Student: How does the starting design sit on its target, a BON domain-containing protein from Rubripirellula?

Target: MSETNEPSFPADQQAPAEAAPSQAAAAPVTPTSAADNSSSEQLCEKITAALRRNDLPDVQCQIEEKGPRLVGHVKTDAERAIAFAIARTTAGTTTLTNGIDVRKQDG

Starting minibinder: SSDDIIKELKKILRVFPRIIDQFYEKIKNASKEEAKELRKNLDETVFILIKYMFKLLKKIKKKQ

Folding the sequences together gives this model.
């Protein structure tokens, strides 16, 4: 019978958690279409910020195949025109679709 | 009411110079071809806003 026996039970040194969940989460997952999305997304963020600055938070920008599109609602035709003007100014030469709905309000 | 119409008019007047300034900044940094397109977009945008300004002014005048 051997007398020296080290307890090997506290195995805190062999739990390599990296084996299962590692970088397989695709840290380099930038599909080929990312460039198009990234450019449009930045533009939509700028447009949304400009709209909020001008008290039009109910209008948002969505990315579509043909480019950014304004969606949401405003109270009057004048506000729709203002929202589109702000967005078009921000977009420059990029084509922008106006999908803003005007919801009339009884005064 | 008059107050609502004036509020709308103030919104247009407030945004007008910002739109013009931003278009001119873009034109300043643009190629010849881009500047041409930007001037067109500016003209269209200004025209639309002026139309709505006149609509609002007509409403105010009617209340007189």
């Amino acid at each position: 019978m051997s007398e020296t026996n080290e307890p090997s039970f506290p195995a805190d040194q062999q739990a390599p958690a990296e084996a299962a969940p590692s970088q397989a989460a695709a840290a380099p997952v930038t599909p080929t279409s990312a460039a198009d999305n990234s450019s449009s997304e930045q533009l939509c963020e700028k447009i949304t910020a400009a709209l909020r600055r001008n008290d039009l938070p109910d209008v948002q920008c969505q990315i579509e195949e043909k480019g950014p599109r304004l969606v949401g609602h405003v109270k009057t035709d004048a506000e729709r025109a203002i929202a589109f003007a702000i967005a078009r100014t921000t977009a420059g030469t990029t084509t922008l679709t106006n999908g803003i709905d005007v919801r009339k309000q009884d005064g | 009411s008059s107050d609502d119409i004036i509020k709308e008019l103030k919104k247009i007047l407030r945004v007008f110079p910002r739109i013009i300034d931003q278009f001119y900044e873009k034109i300043k940094n643009a190629s010849k071809e881009e500047a041409k397109e930007l001037r067109k977009n500016l003209d269209e945008t200004v025209f639309i806003l002026i139309k709505y300004m006149f609509k609002l002014l007509k409403k105010i005048k009617k209340k007189q």

Tutor: Two binder helices lie against the target's Thr76 to Thr93 stretch. Binder Ile12, Val15, Ile19, Phe23 and Leu49 cover target Ile82, Ala85, Ile86 and Thr89, while binder Lys11 and Glu44 form salt bridges with target Glu79 and Arg88. All structures and outcomes here are computed, with no experimental measurement behind them.

Student: Each trial mutates the best binder so far, the incumbent. What does E8Q do to affinity?

Tutor: Raises it, by prediction, so it is kept. Glu8 rests against target Thr76; Gln8 also hydrogen-bonds to it, perhaps helped by an amide's ability to donate as well as accept.

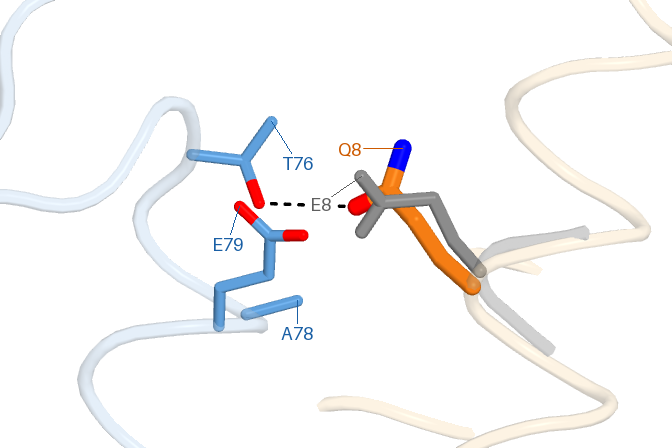
E8Q near target Thr76, Ala78 and Glu79, with the old side chain gray, the new orange and target residues blue. Only one of the repeated predictions is pictured each time, with dashes for its possible hydrogen bonds; a bond that most other predictions lack is treated as absent in the text.

Student: Is I19N an upgrade?

Tutor: No, a large predicted downgrade. Ile19 lies against target Ala85 and Thr89, whereas the variant cannot be placed reliably. A polar amide probably suits that nonpolar contact poorly.

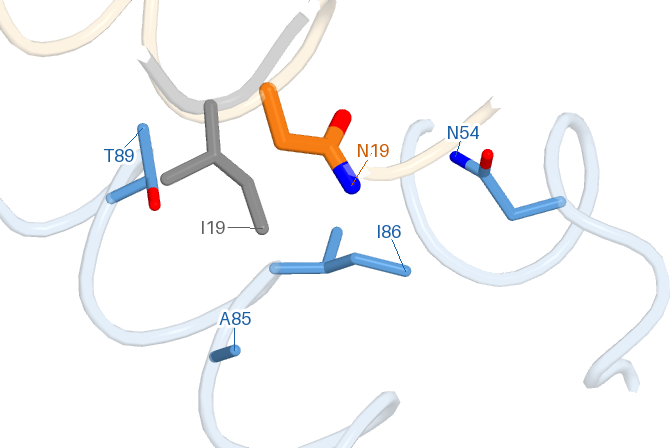
I19N overlaid on the earlier pose, near target Ala85 and Thr89.

Student: What happens to affinity with Q8Y?

Tutor: Predicted affinity holds steady, so Gln8 stays. Tyrosine gives up the hydrogen bond to target Thr76 but touches both Thr76 and Glu79, possibly an even trade.

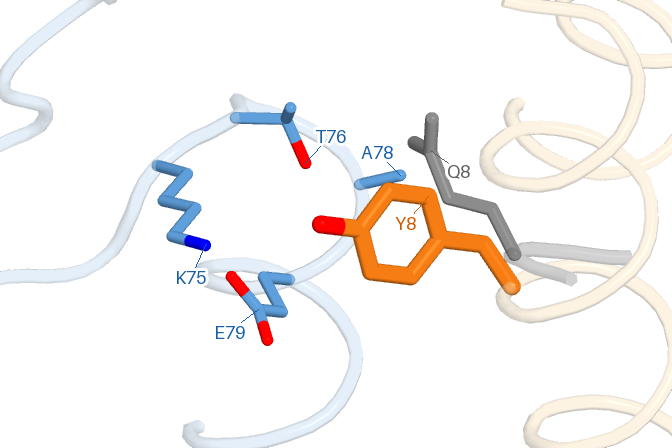
Q8Y near target Thr76 and Glu79.

Student: What does V15Y do?

Tutor: Sharply reduces predicted affinity. Val15 touches target Ile82; tyrosine adds Ile86 and Asn54, hydrogen-bonding to the latter's backbone. Those gains don't explain the loss, though the ring may be too bulky.

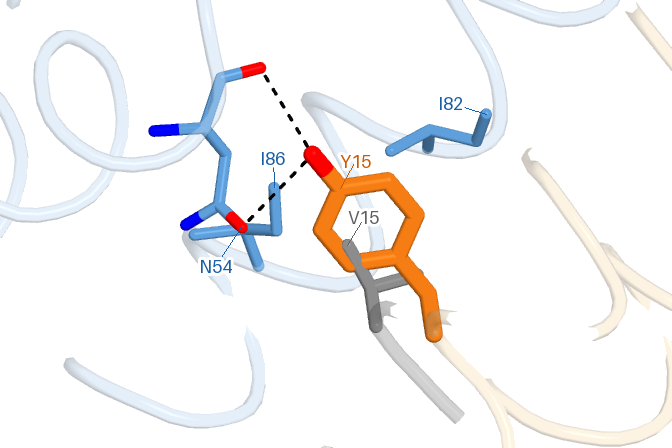
V15Y near target Asn54, Ile82 and Ile86.

Student: Are Q22I, F23Y and Y52K together an upgrade?

Tutor: No, more of a predicted sidegrade. Binder positions 22 and 23 still meet target Thr89. Lys52 keeps target Ala81 and trades tyrosine's packing on Asp77 and Ala78 for an Asp77 salt bridge. Individual effects could cancel.

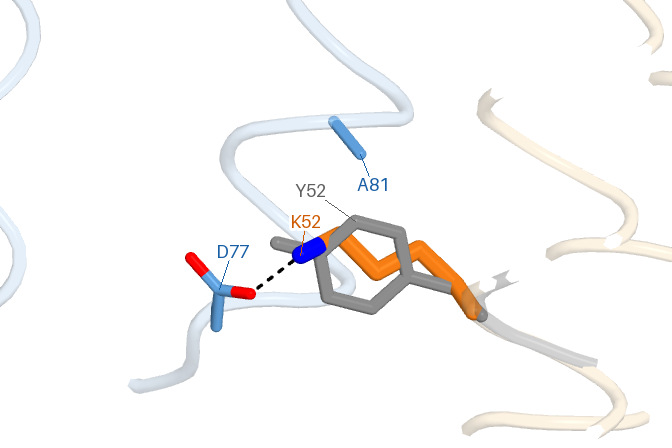
Y52K near target Asp77 and Ala81, with the old binder overlaid on the new pose.

Student: What happens with F23L, I48A and L49Q?

Tutor: Predicted affinity falls steeply, and no trustworthy pose emerges. In the incumbent, Phe23 meets target Thr89, Ile48 grazes Ala81, and Leu49 covers Ile82 and Ala85. Lost nonpolar surface is a plausible cause, but no single mutation can be blamed.

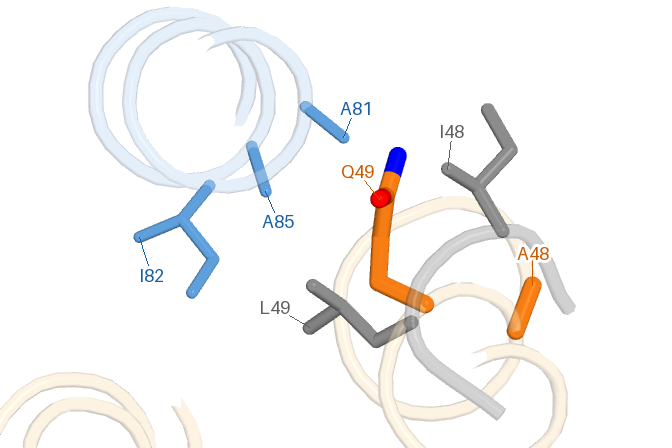
L49Q and I48A near target Ala81, Ile82 and Ala85.

Student: What do I19N, I48Q and L49P do?

Tutor: Greatly reduce predicted affinity, leaving the pose uncertain. All replace hydrophobic residues facing target Ala81 to Thr89, and proline tends to disrupt helices. Still, I19N is very damaging alone, so we learn little about the others.

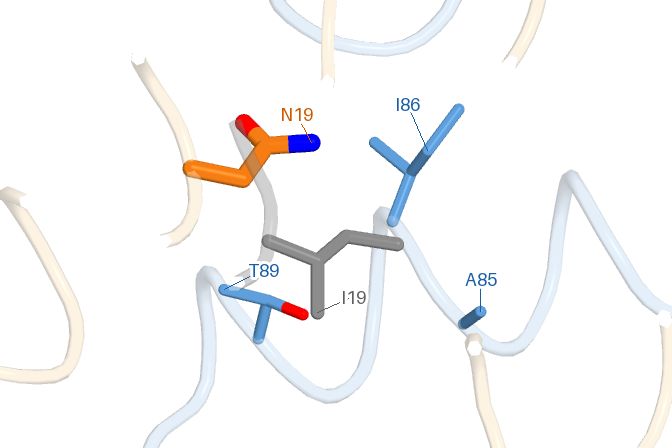
I19N overlaid on the earlier pose, near target Ala85, Ile86 and Thr89.

Student: Is E37A an upgrade?

Tutor: No, a sidegrade in the predictions. Glu37 leans on target Thr93, which alanine hardly reaches. That contact seems dispensable, though small shifts elsewhere may compensate.

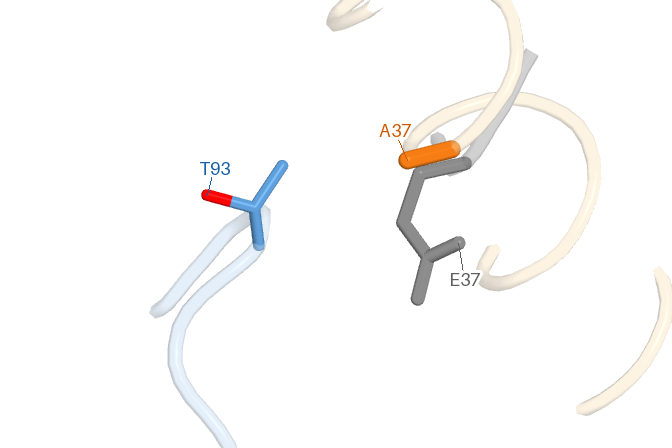
E37A beside target Thr93.

Student: What happens when F23D is introduced?

Tutor: Computed affinity plunges, with no dependable pose. The ring that covers target Thr89 gives way to a short carboxylate, which is probably costly to shield from water.

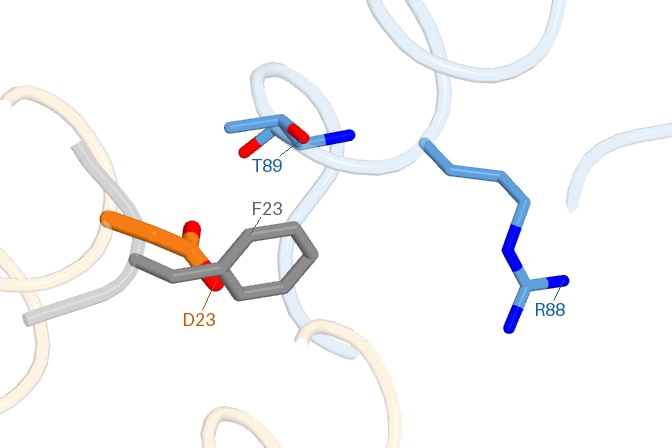
F23D near target Arg88 and Thr89.

Student: What does N41D do to affinity?

Tutor: Cuts it severely in the model, and the placement becomes unreliable. Asn41 hydrogen-bonds to target Arg88 and the Gly92 backbone. Aspartate is similar in size but cannot donate a hydrogen bond, which may matter here.

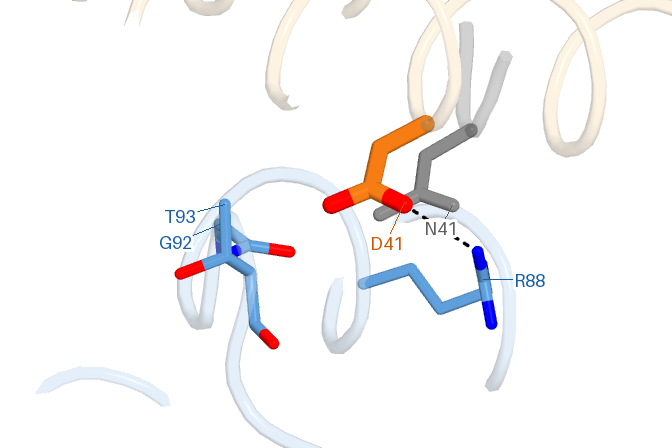
N41D near target Arg88, Gly92 and Thr93.

Student: Is L38V an upgrade?

Tutor: No, a predicted downgrade. Leu38 lies against the target loop at Gly92 and Thr93, while valine only brushes Thr93, suggesting that reach matters. Binder Gln8 also loses its hydrogen bond to target Thr76.

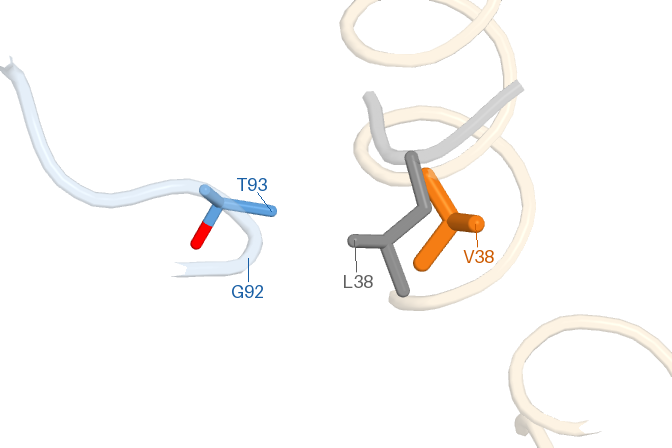
L38V near target Gly92 and Thr93.

Student: What happens with Q22R?

Tutor: Predicted affinity falls. Arginine keeps glutamine's contact with target Thr89 but brings positive charge near target Arg53, so repulsion is a likely cause.

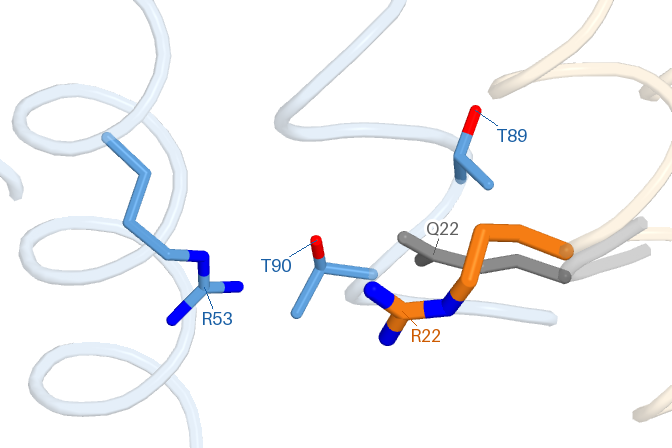
Q22R near target Arg53 and Thr89.

Student: What does I19R do?

Tutor: Drastically lowers predicted affinity, and no credible pose remains. A long, charged side chain presumably fits badly where isoleucine covers target Ala85 and Thr89.

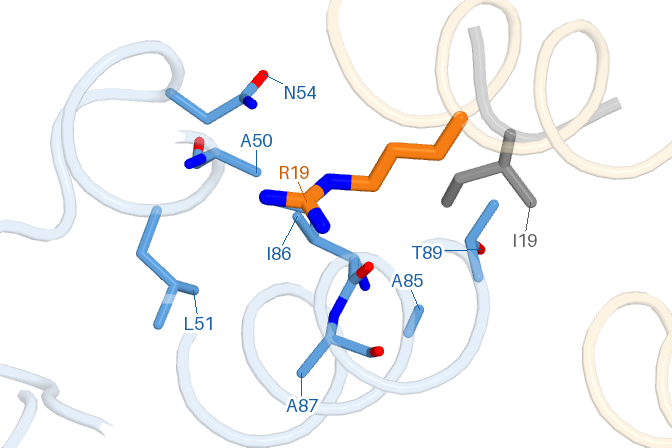
I19R overlaid on the earlier pose, near target Ala85, Ile86 and Thr89.

Student: Are V15I, N41W and Y52N an upgrade?

Tutor: No, a major predicted downgrade, without a reliable pose. The original residues meet target Ile82, Arg88 and Gly92, and Asp77 to Ala81, respectively. Replacing Asn41's amide with a bulky ring is a suspect, but this trial cannot isolate it.

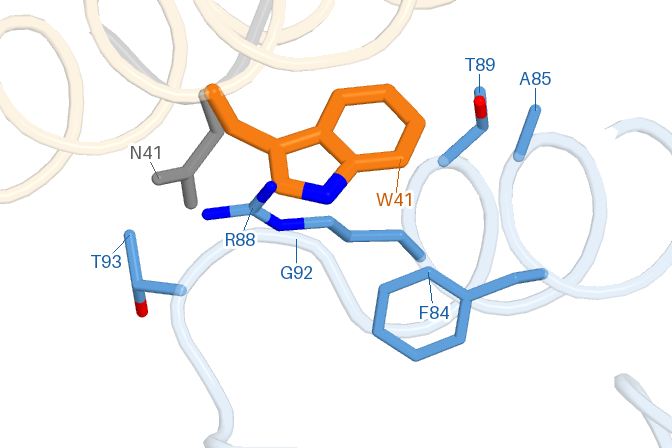
N41W overlaid on the earlier pose, near target Arg88 and Gly92.

Student: What happens with V15L?

Tutor: Modelled affinity holds steady. Leucine keeps valine's contact with target Ile82 and adds Ile86, while binder Ile19 slips off target Ala85. Modest aliphatic growth seems tolerated.

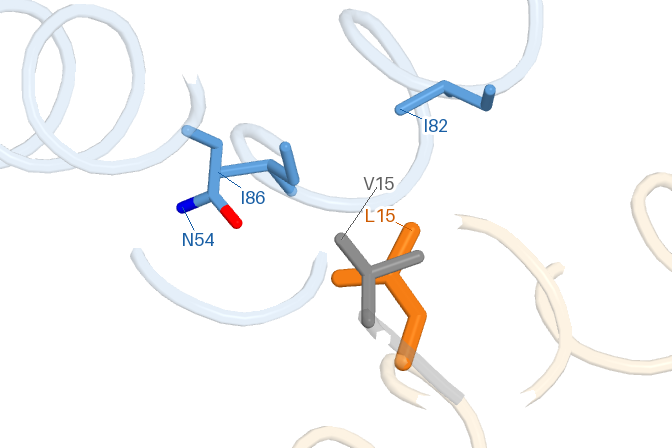
V15L near target Ile82 and Ile86.

Student: What does Y52E do?

Tutor: Raises predicted affinity, making this the incumbent. Like tyrosine, glutamate touches target Asp77, Ala78 and Ala81, and binder Ile48 now settles against target Ala81 and Phe84. That packing may help, but the contacts don't explain why an acid is comfortable beside Asp77.

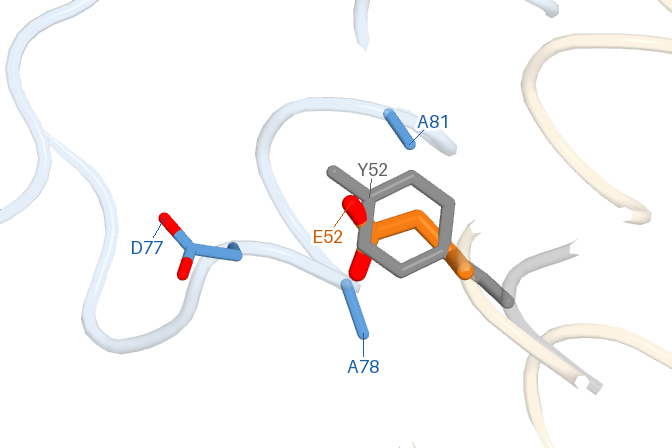
Y52E near target Asp77, Ala78 and Ala81.

Student: Is N41D an upgrade on this incumbent?

Tutor: No, again a large predicted downgrade. Aspartate gains a salt bridge to target Arg88 and a hydrogen bond to the Thr93 backbone, but loses asparagine's bond to Gly92. Binder Lys26 and Leu38 also leave Gly92, so the hold on that loop may matter more than charge pairing.

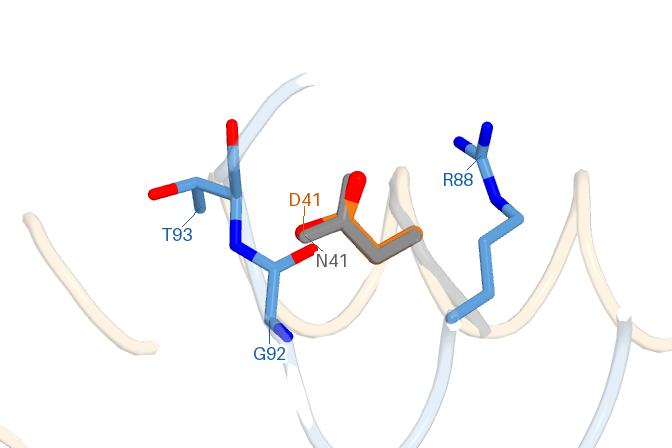
N41D near target Arg88, Gly92 and Thr93, with the old binder overlaid on the new pose.

Student: What happens with I19Y?

Tutor: Predicted affinity falls heavily. Tyrosine keeps target Ile86, touches Thr89 and hydrogen-bonds to Asn54, but abandons isoleucine's contact with Ala85. Binder Lys26 also loses its bond to the target Thr90 backbone. Together with asparagine and arginine, this suggests the site prefers a compact nonpolar residue.

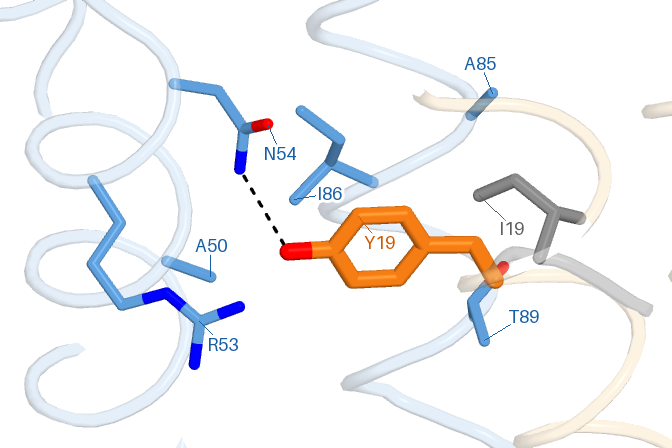
I19Y near target Asn54, Ala85, Ile86 and Thr89.

Student: What do K11R, F23Y and E44D do?

Tutor: Raise predicted affinity, and all are kept. Arg11 retains lysine's salt bridge to target Glu79, adds hydrogen bonds to the Asn54 and Asp55 backbone, and lies against Leu56 and Ile82. Tyr23 still covers target Thr89 and now hydrogen-bonds to the Arg88 backbone. Asp44 keeps the Arg88 salt bridge but loses glutamate's packing there, and binder Thr45 replaces Asn41 in hydrogen-bonding to Arg88. The backbone bonds may help, but credit belongs to the group.

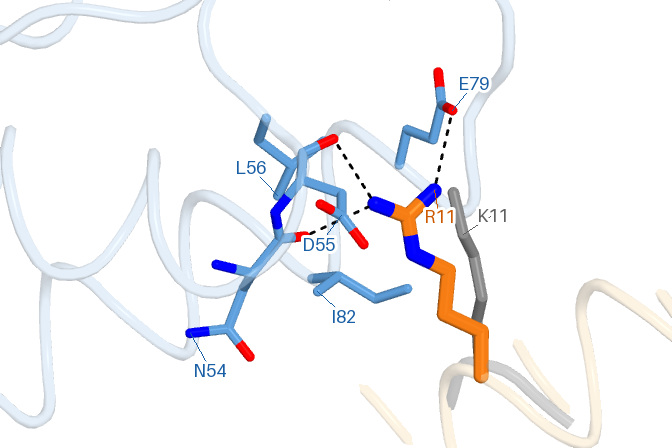
K11R near target Asn54, Asp55, Leu56, Glu79 and Ile82.

Student: Which design is best overall?

Tutor: This latest one, carrying E8Q, K11R, F23Y, E44D and Y52E. It is predicted to bind far better than the start, with a confidently modelled interface.

Final minibinder: SSDDIIKQLKRILRVFPRIIDQYYEKIKNASKEEAKELRKNLDDTVFILIKEMFKLLKKIKKKQ

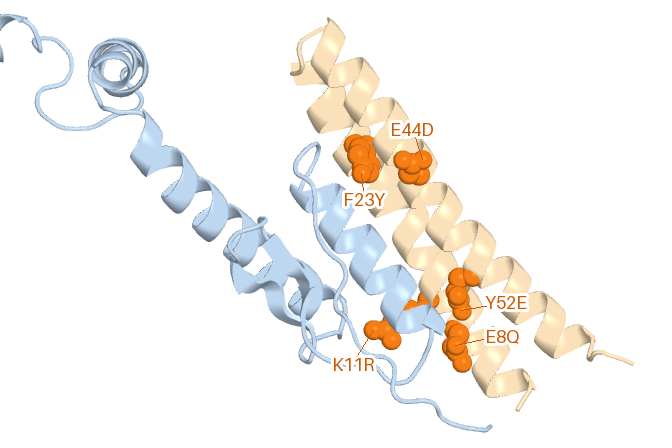
The final complex, with the target pale blue, the binder pale orange and side chains that differ from the start as orange spheres.

Student: So what does this target want from a binder?

Tutor: The predictions favor a nonpolar center over target Ile82, Ala85, Ile86 and Thr89: isoleucine at binder position 19, valine or leucine at 15, and an aromatic ring at 23. Binder Ile48 and Leu49 look worth keeping, though they change only in combinations. At the target's Gly92 loop, the preference is for Asn41's amide and Leu38's reach, while binder position 37 seems forgiving.

Around that center, the predictions favor binder Gln8 or Tyr8 by target Thr76, Glu52 by target Ala78, and, as a set, Arg11, Tyr23 and Asp44, which engage target charges and backbone. They argue against tyrosine at binder position 15, polar or bulky residues at 19, aspartate at 23 or 41, valine at 38 and arginine at 22, even where these add a hydrogen bond or salt bridge.